Scientist: This site on an HNH nuclease domain-containing protein from an unclassified Paenibacillus mixes aromatic rings with charged side chains along a helix and loops. A binder has to cover the greasy parts without stranding polar groups away from water.

The target is: MKKSCKYCGRYHDVTVVCASKPPRKKLGNTAAERFRSTSAWKKKSIEIRTRDKGLCQWCLRIVPVRYSFDVEVHHIIKLEADITKALDNSNLITLCKEHHIQADAYEIPIKELQTIVKGMAV

The starting design, an 82-residue minibinder, is: MSKKEKIYLEELKRLKNSLKFIKKFIKELRKDPKNEKEVEDLIKAFKKAMLNNIDLLEKEGGKKEAKKLRKEAEKVFKELEQ

Colleague: The structures and binding effects here are all predictions, so experiments might disagree. Each trial makes substitutions in the best binder so far, called the reference, and is compared with it.

Scientist: Take Phe21 to Lys with Asn52 to Met. Phe21, in the binder's first helix, lies against target Phe69 and Asp70, and Asn52, in the second, against target Tyr67. Should I prioritize this pair?

Colleague: No, predicted binding falls sharply, and no reliable bound structure emerges. Putting a charge beside the target's Phe69 ring may be costly, though either substitution could be responsible.

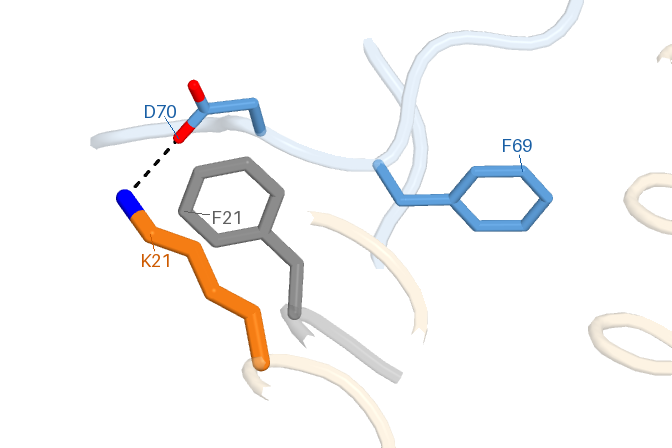
Phe21 to Lys is shown near target Phe69 and Asp70, with the old side chain gray, the new one orange and target residues blue. Here and below, any dashes link polar atoms that lie close in one sampled model; the text goes by what most predictions agree on, which may be fewer bonds.

Scientist: Binder Ile22 also touches target Phe69. If we make Phe21 to Glu and Ile22 to Met, do we lose affinity?

Colleague: Yes, computed affinity drops steeply, and the binder's placement becomes uncertain. Both substitutions probably disturb the nonpolar cover over that ring.

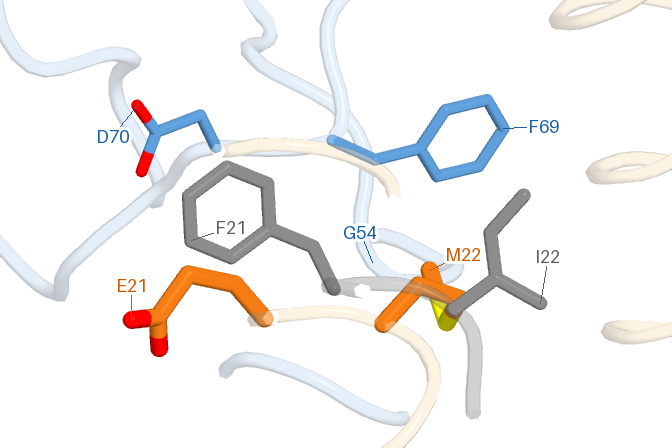
Phe21 to Glu and Ile22 to Met appear with target Gly54, Phe69 and Asp70.

Scientist: Binder Phe25 rests on target Arg49 and Gly54. Is Phe25 to Trp with Phe21 to Arg likely to strengthen binding?

Colleague: No, it is predicted to weaken binding greatly, leaving no dependable contacts to read. Tryptophan may be too bulky, or arginine a poor replacement for a phenyl ring.

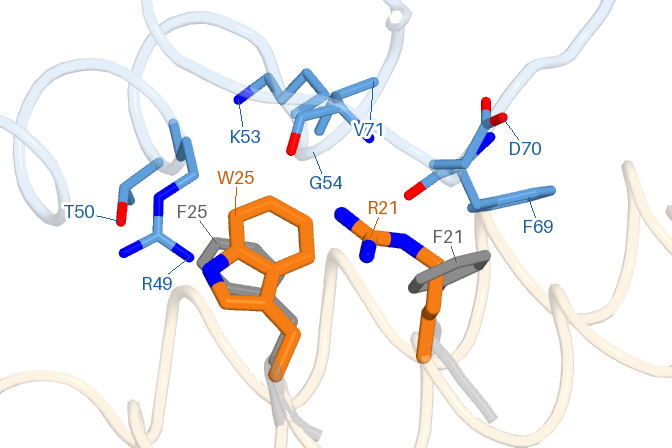
Phe25 to Trp and Phe21 to Arg are overlaid on the earlier pose, near target Arg49, Gly54 and Phe69.

Scientist: Binder Arg14 hydrogen-bonds to the target's Tyr67 backbone and lies against its Arg66, a like charge. Should I prioritize Arg14 to Leu with Phe21 to Met?

Colleague: No, modelled binding is far poorer, with no settled pose. Losing the hydrogen bond and the ring may outweigh any relief from repulsion.

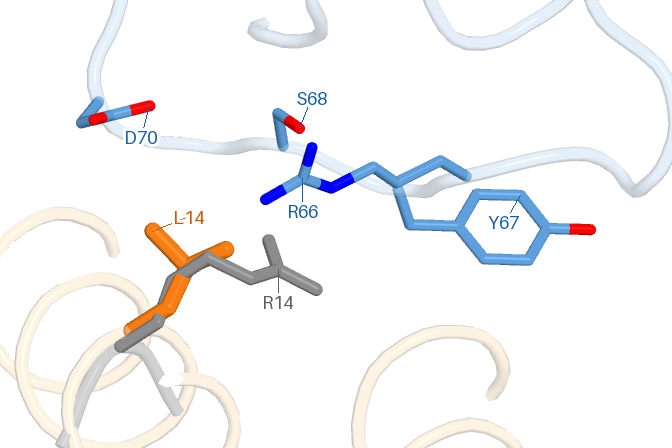
Arg14 to Leu is overlaid on the earlier pose, near target Arg66, Tyr67 and Ser68.

Scientist: Binder Glu11 only grazes target Arg66. If we pair Glu11 to Asp with Arg14 to Leu, do we lose affinity?

Colleague: Yes, a large loss is predicted, and the complex is again uncertain. Phe21 is intact in this binder, so I suspect leucine's inability to form side-chain hydrogen bonds, although the shorter acid may contribute.

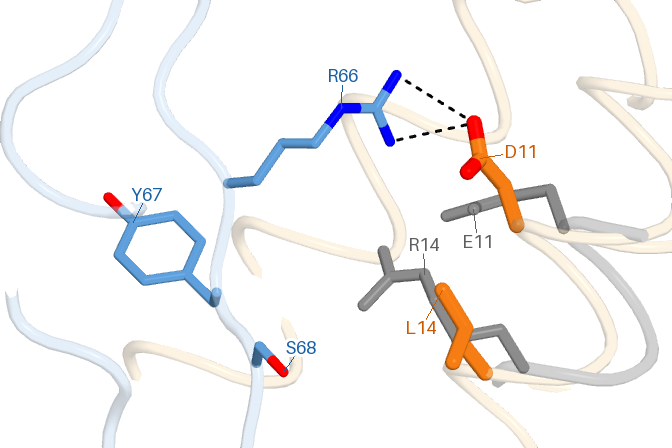
Arg14 to Leu and Glu11 to Asp appear with target Arg66, Tyr67 and Ser68.

Scientist: Consider Phe25 to His, at the contact with target Arg49 and Gly54, plus Glu38 to Gln, at the contact with target Thr50. Is stronger binding likely?

Colleague: No, expect much weaker binding, without a trustworthy structure. Histidine's smaller, more polar ring may cover that patch less well.

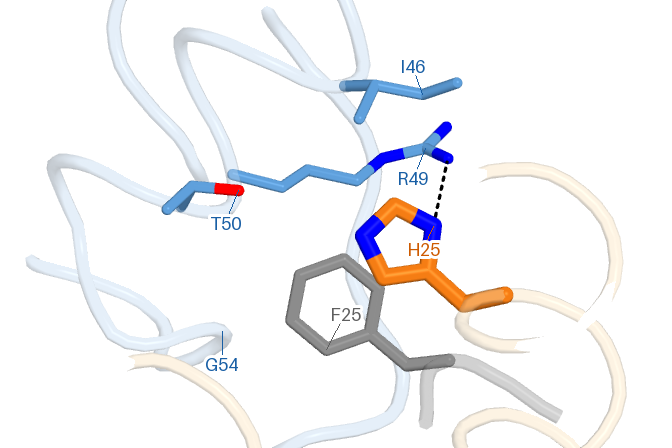
Phe25 to His is shown with target Ile46, Arg49, Thr50 and Gly54.

Scientist: Arg14 to His and Glu38 to Met alter the contacts with target Arg66, Tyr67 and Thr50. Does this binder deserve priority?

Colleague: No, predicted binding falls a long way, and its position is unresolved. Histidine may not reach the backbone as arginine does, but I can't separate that from the methionine's effect.

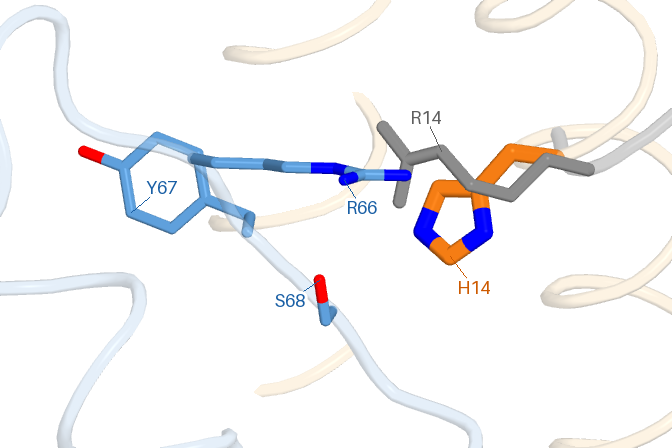
Arg14 to His is shown with target Arg66, Tyr67 and Ser68.

Scientist: Suppose we make Glu11 to Lys, beside target Arg66, and Phe21 to Tyr, against target Phe69 and Asp70. Do we lose affinity?

Colleague: Yes, computed affinity falls heavily, with no convincing pose. Lysine could repel the target's arginine, and tyrosine's hydroxyl may fit poorly even though the ring survives.

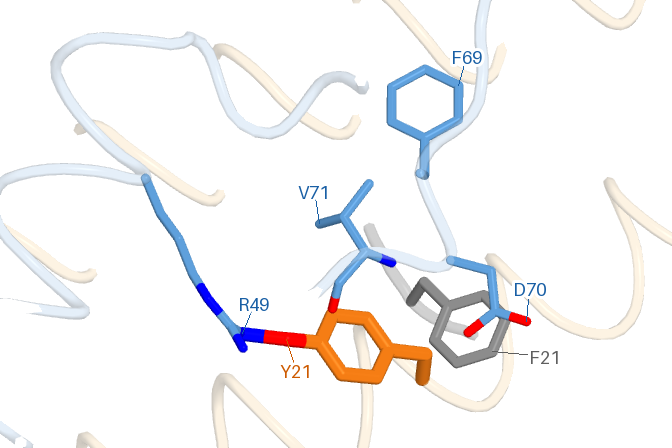
Phe21 to Tyr appears with target Arg49, Phe69, Asp70 and Val71.

Scientist: Binder Leu15 has no consistent target contact, and Leu29 just brushes target Ile46 and Thr50. Are Leu15 to Ile and Leu29 to Val likely to strengthen binding?

Colleague: Yes, binding is predicted to improve, and both carry forward into the new reference. Ile15 still has no regular partner and Val29 brushes the same residues, so the contacts don't explain the gain.

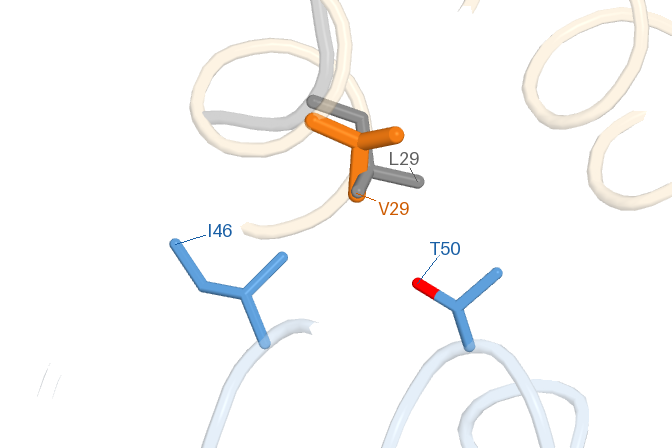
Leu29 to Val is shown with target Ile46 and Thr50.

Scientist: In this reference, Phe25 covers target Arg49, Thr50 and Gly54, while binder Glu28 forms a salt bridge with that arginine. Should I prioritize Phe25 to Ala with Glu28 to Asp?

Colleague: No, modelled binding is much worse, and the binder has no clear placement. Alanine removes a broad packing surface, and aspartate may be too short for the bridge.

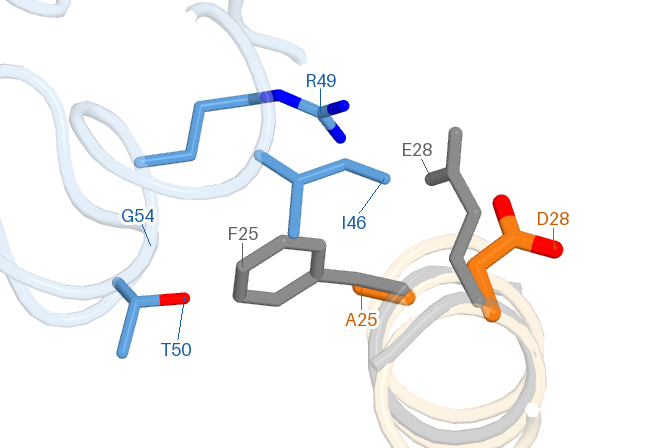
Phe25 to Ala and Glu28 to Asp are overlaid on the earlier pose, near target Ile46, Arg49, Thr50 and Gly54.

Scientist: Binder Ser18 touches target Phe69, and binder Ala49 touches target Tyr67 and Phe69. Do Ser18 to Gly and Ala49 to Val cost affinity?

Colleague: Yes, predicted affinity falls. Val49 adds target Leu55, but Gly18 hardly reaches Phe69. Binder Arg14 loses its backbone hydrogen bond, though binder Glu60 gains a salt bridge with target Arg66. Glycine may loosen the helix, or valine may crowd the rings.

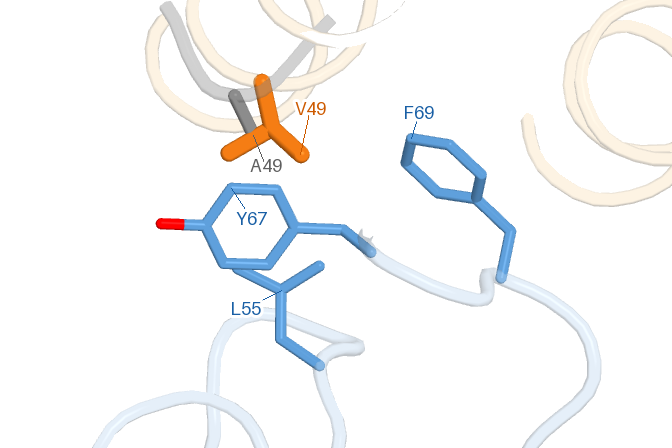
Ala49 to Val appears with target Leu55, Tyr67 and Phe69.

Scientist: What about Ala49 to Leu, against those same rings, with Glu38 to Asp, against target Thr50? Is binding likely to strengthen?

Colleague: No, it is expected to weaken. Asp38 keeps its contact, while Leu49 trades target Phe69 for Leu55, and binder Asn52 and Asn53 stop packing against target Tyr67. Extra bulk may be propping the helix away from the loop.

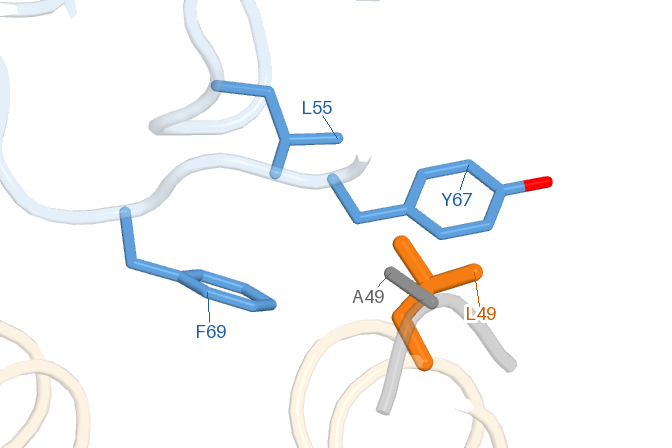
Ala49 to Leu appears with target Leu55, Tyr67 and Phe69.

Scientist: Binder Phe46 meets target Lys53, Gly54 and Phe69. Should I prioritize Phe46 to Tyr together with Phe21 to Met, at the contact with target Phe69 and Asp70?

Colleague: No, computed binding falls. Met21 keeps only target Asp70, and Tyr46 keeps Gly54 and Phe69 but loses Lys53. Partly uncovering the target's Phe69 is a plausible cause.

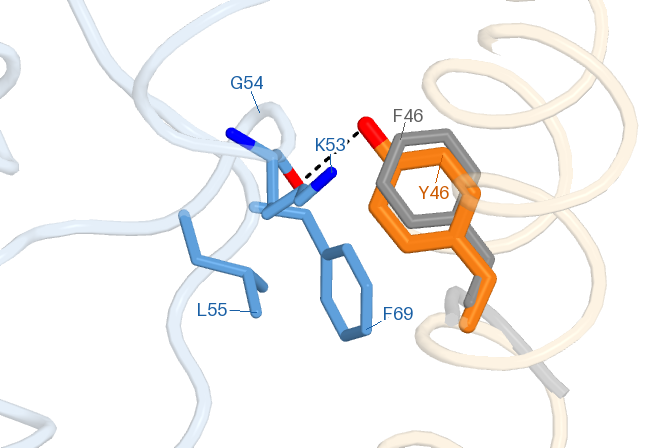
Phe46 to Tyr is shown with target Lys53, Gly54, Leu55 and Phe69.

Scientist: Now pair Phe46 to Tyr with Ser18 to Tyr, replacing the serine that touches target Phe69. Do we lose affinity?

Colleague: No, the prediction is a gain, and this becomes the reference. Tyr18 hydrogen-bonds to target Ser68 and lies across it, Phe69 and Asp70. Tyr46 hydrogen-bonds to the target's Lys53 backbone and touches Lys53 and Phe69. Together these may outweigh contacts lost by binder Arg14 and Glu38. The result also points toward Met21 as the previous trial's problem.

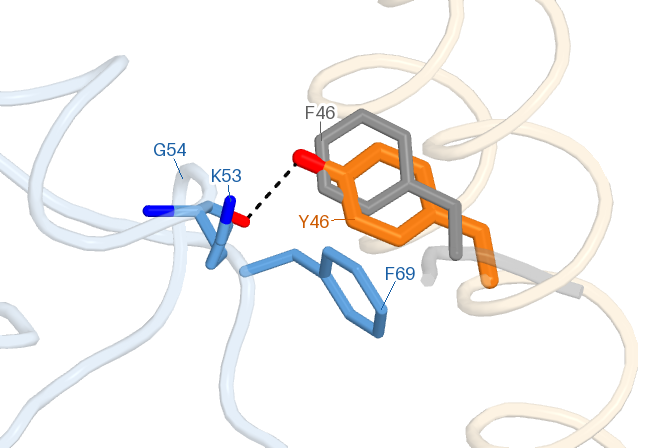
Phe46 to Tyr is shown with target Lys53, Gly54 and Phe69.

Scientist: Tyr18 to Ser takes that ring off target Ser68, Phe69 and Asp70, and Asn52 to His changes a contact with target Tyr67. Is the pair likely to strengthen binding?

Colleague: Yes, predicted binding rises, making this the reference. His52 stays against Tyr67 and hydrogen-bonds to the target's Val65 backbone, while Ser18 touches Phe69. Binder Glu11 gains a salt bridge with target Arg66, and binder Arg14 bonds to target Ser68 and the Tyr67 backbone, although binder Tyr46 loses its hydrogen bond. Better polar pairing along the loop may explain it, but neither substitution is isolated.

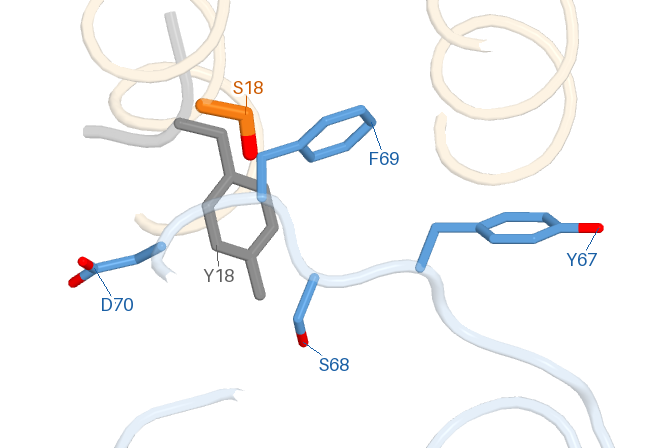
Tyr18 to Ser appears with target Tyr67, Ser68, Phe69 and Asp70.

Scientist: Binder Met50 lies against target Phe69. Should I prioritize Met50 to Val with His52 to Thr, at the contact with target Val65 and Tyr67?

Colleague: No, modelled binding drops sharply. Both new residues still touch their target rings, but the Val65 hydrogen bond disappears, and binder Phe25 and Ala45 lose some packing. These shorter, beta-branched side chains may reach less well and suit the helix poorly.

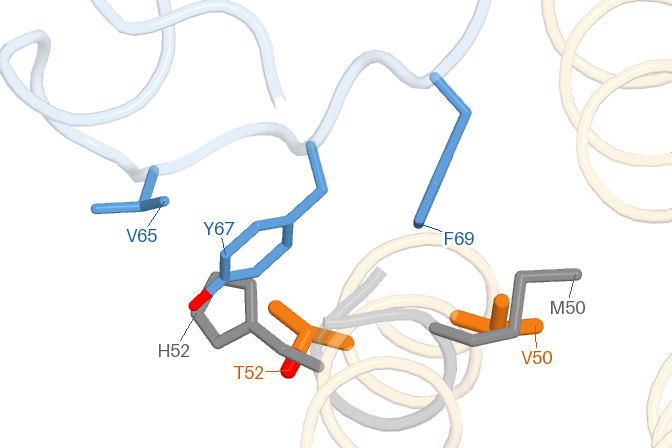
His52 to Thr and Met50 to Val appear with target Val65, Tyr67 and Phe69.

Scientist: Binder Leu42 touches target Lys53. Binder Asn53 lies against target Tyr67 and bonds to its backbone. If we make Leu42 to Tyr and Asn53 to Ile, do we lose affinity?

Colleague: No, predicted affinity is about the same, so the reference stays. The binder shifts, with Tyr42 hydrogen-bonding to target Arg49 and Ile53 touching target Leu55, Tyr67 and Phe69. The binder's Glu11 salt bridge and its Arg14 and Asn53 hydrogen bonds go, so gains and losses seem to cancel.

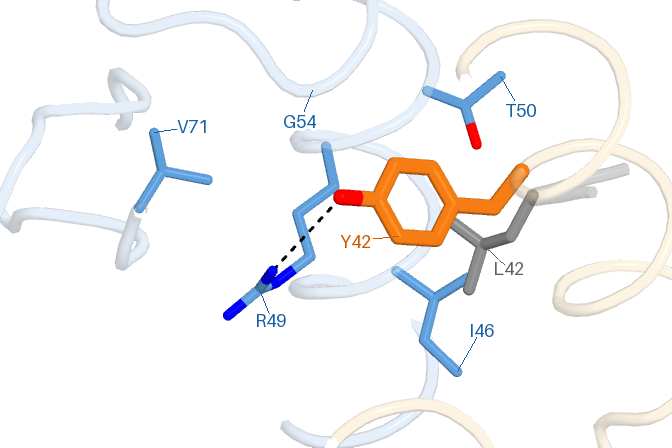
Leu42 to Tyr is shown near target Arg49, Thr50 and Gly54, with the old binder overlaid on the new pose.

Scientist: Take Leu42 to Pro, at the contact with target Lys53, and His52 to Asn, at the contact with target Val65 and Tyr67. Is stronger binding likely?

Colleague: No, computed binding is far weaker, with no reliable complex. Earlier references accommodate Asn52, so proline, which tends to break helices, is the likelier cause.

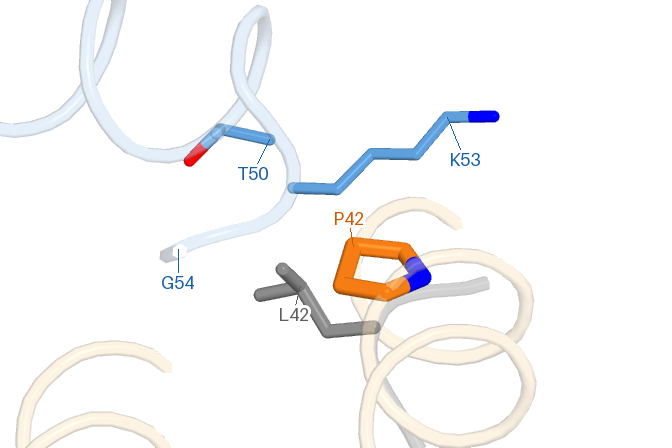
Leu42 to Pro is overlaid on the earlier pose, near target Thr50, Lys53 and Gly54.

Scientist: Which design comes out best overall?

Colleague: The one carrying Leu15 to Ile, Leu29 to Val, Phe46 to Tyr and Asn52 to His. Its interface is modelled with confidence, and its predicted binding is far better than the starting design's.

Its sequence is: MSKKEKIYLEELKRIKNSLKFIKKFIKEVRKDPKNEKEVEDLIKAYKKAMLHNIDLLEKEGGKKEAKKLRKEAEKVFKELEQ

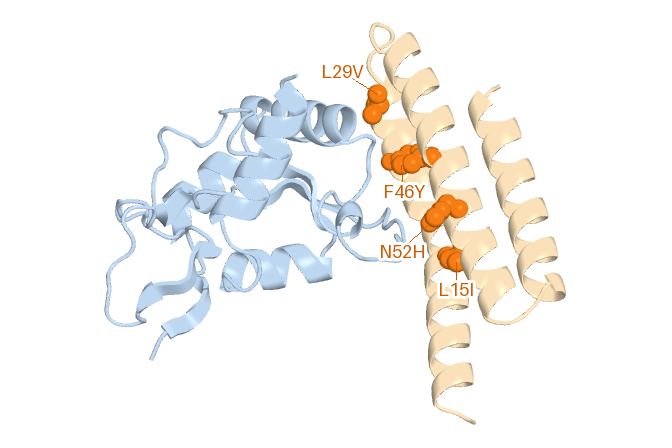
The whole final complex has the target pale blue, the binder pale orange and side chains that differ from the start as orange spheres.

Scientist: So what does this target want from a binder?

Colleague: The predictions favor surrounding target Phe69 with the binder's aromatic Phe21 and Tyr46, nonpolar Ile22 and Met50, and small Ser18 and Ala49. Against the target's helix, they favor binder Phe25 for packing and the long acid Glu28 to pair with target Arg49.

Along the target's loop, they favor hydrogen-bond donors: binder Arg14 and Asn53 for the Tyr67 backbone, and binder His52 for the Val65 backbone. The binder's acidic Glu11 and Glu60 complement target Arg66.

They argue against replacing Phe21, Phe25 or Arg14 in the binder, enlarging Ala49, or putting proline in the second helix. Because the substitutions come in pairs, each preference at a single position remains an inference.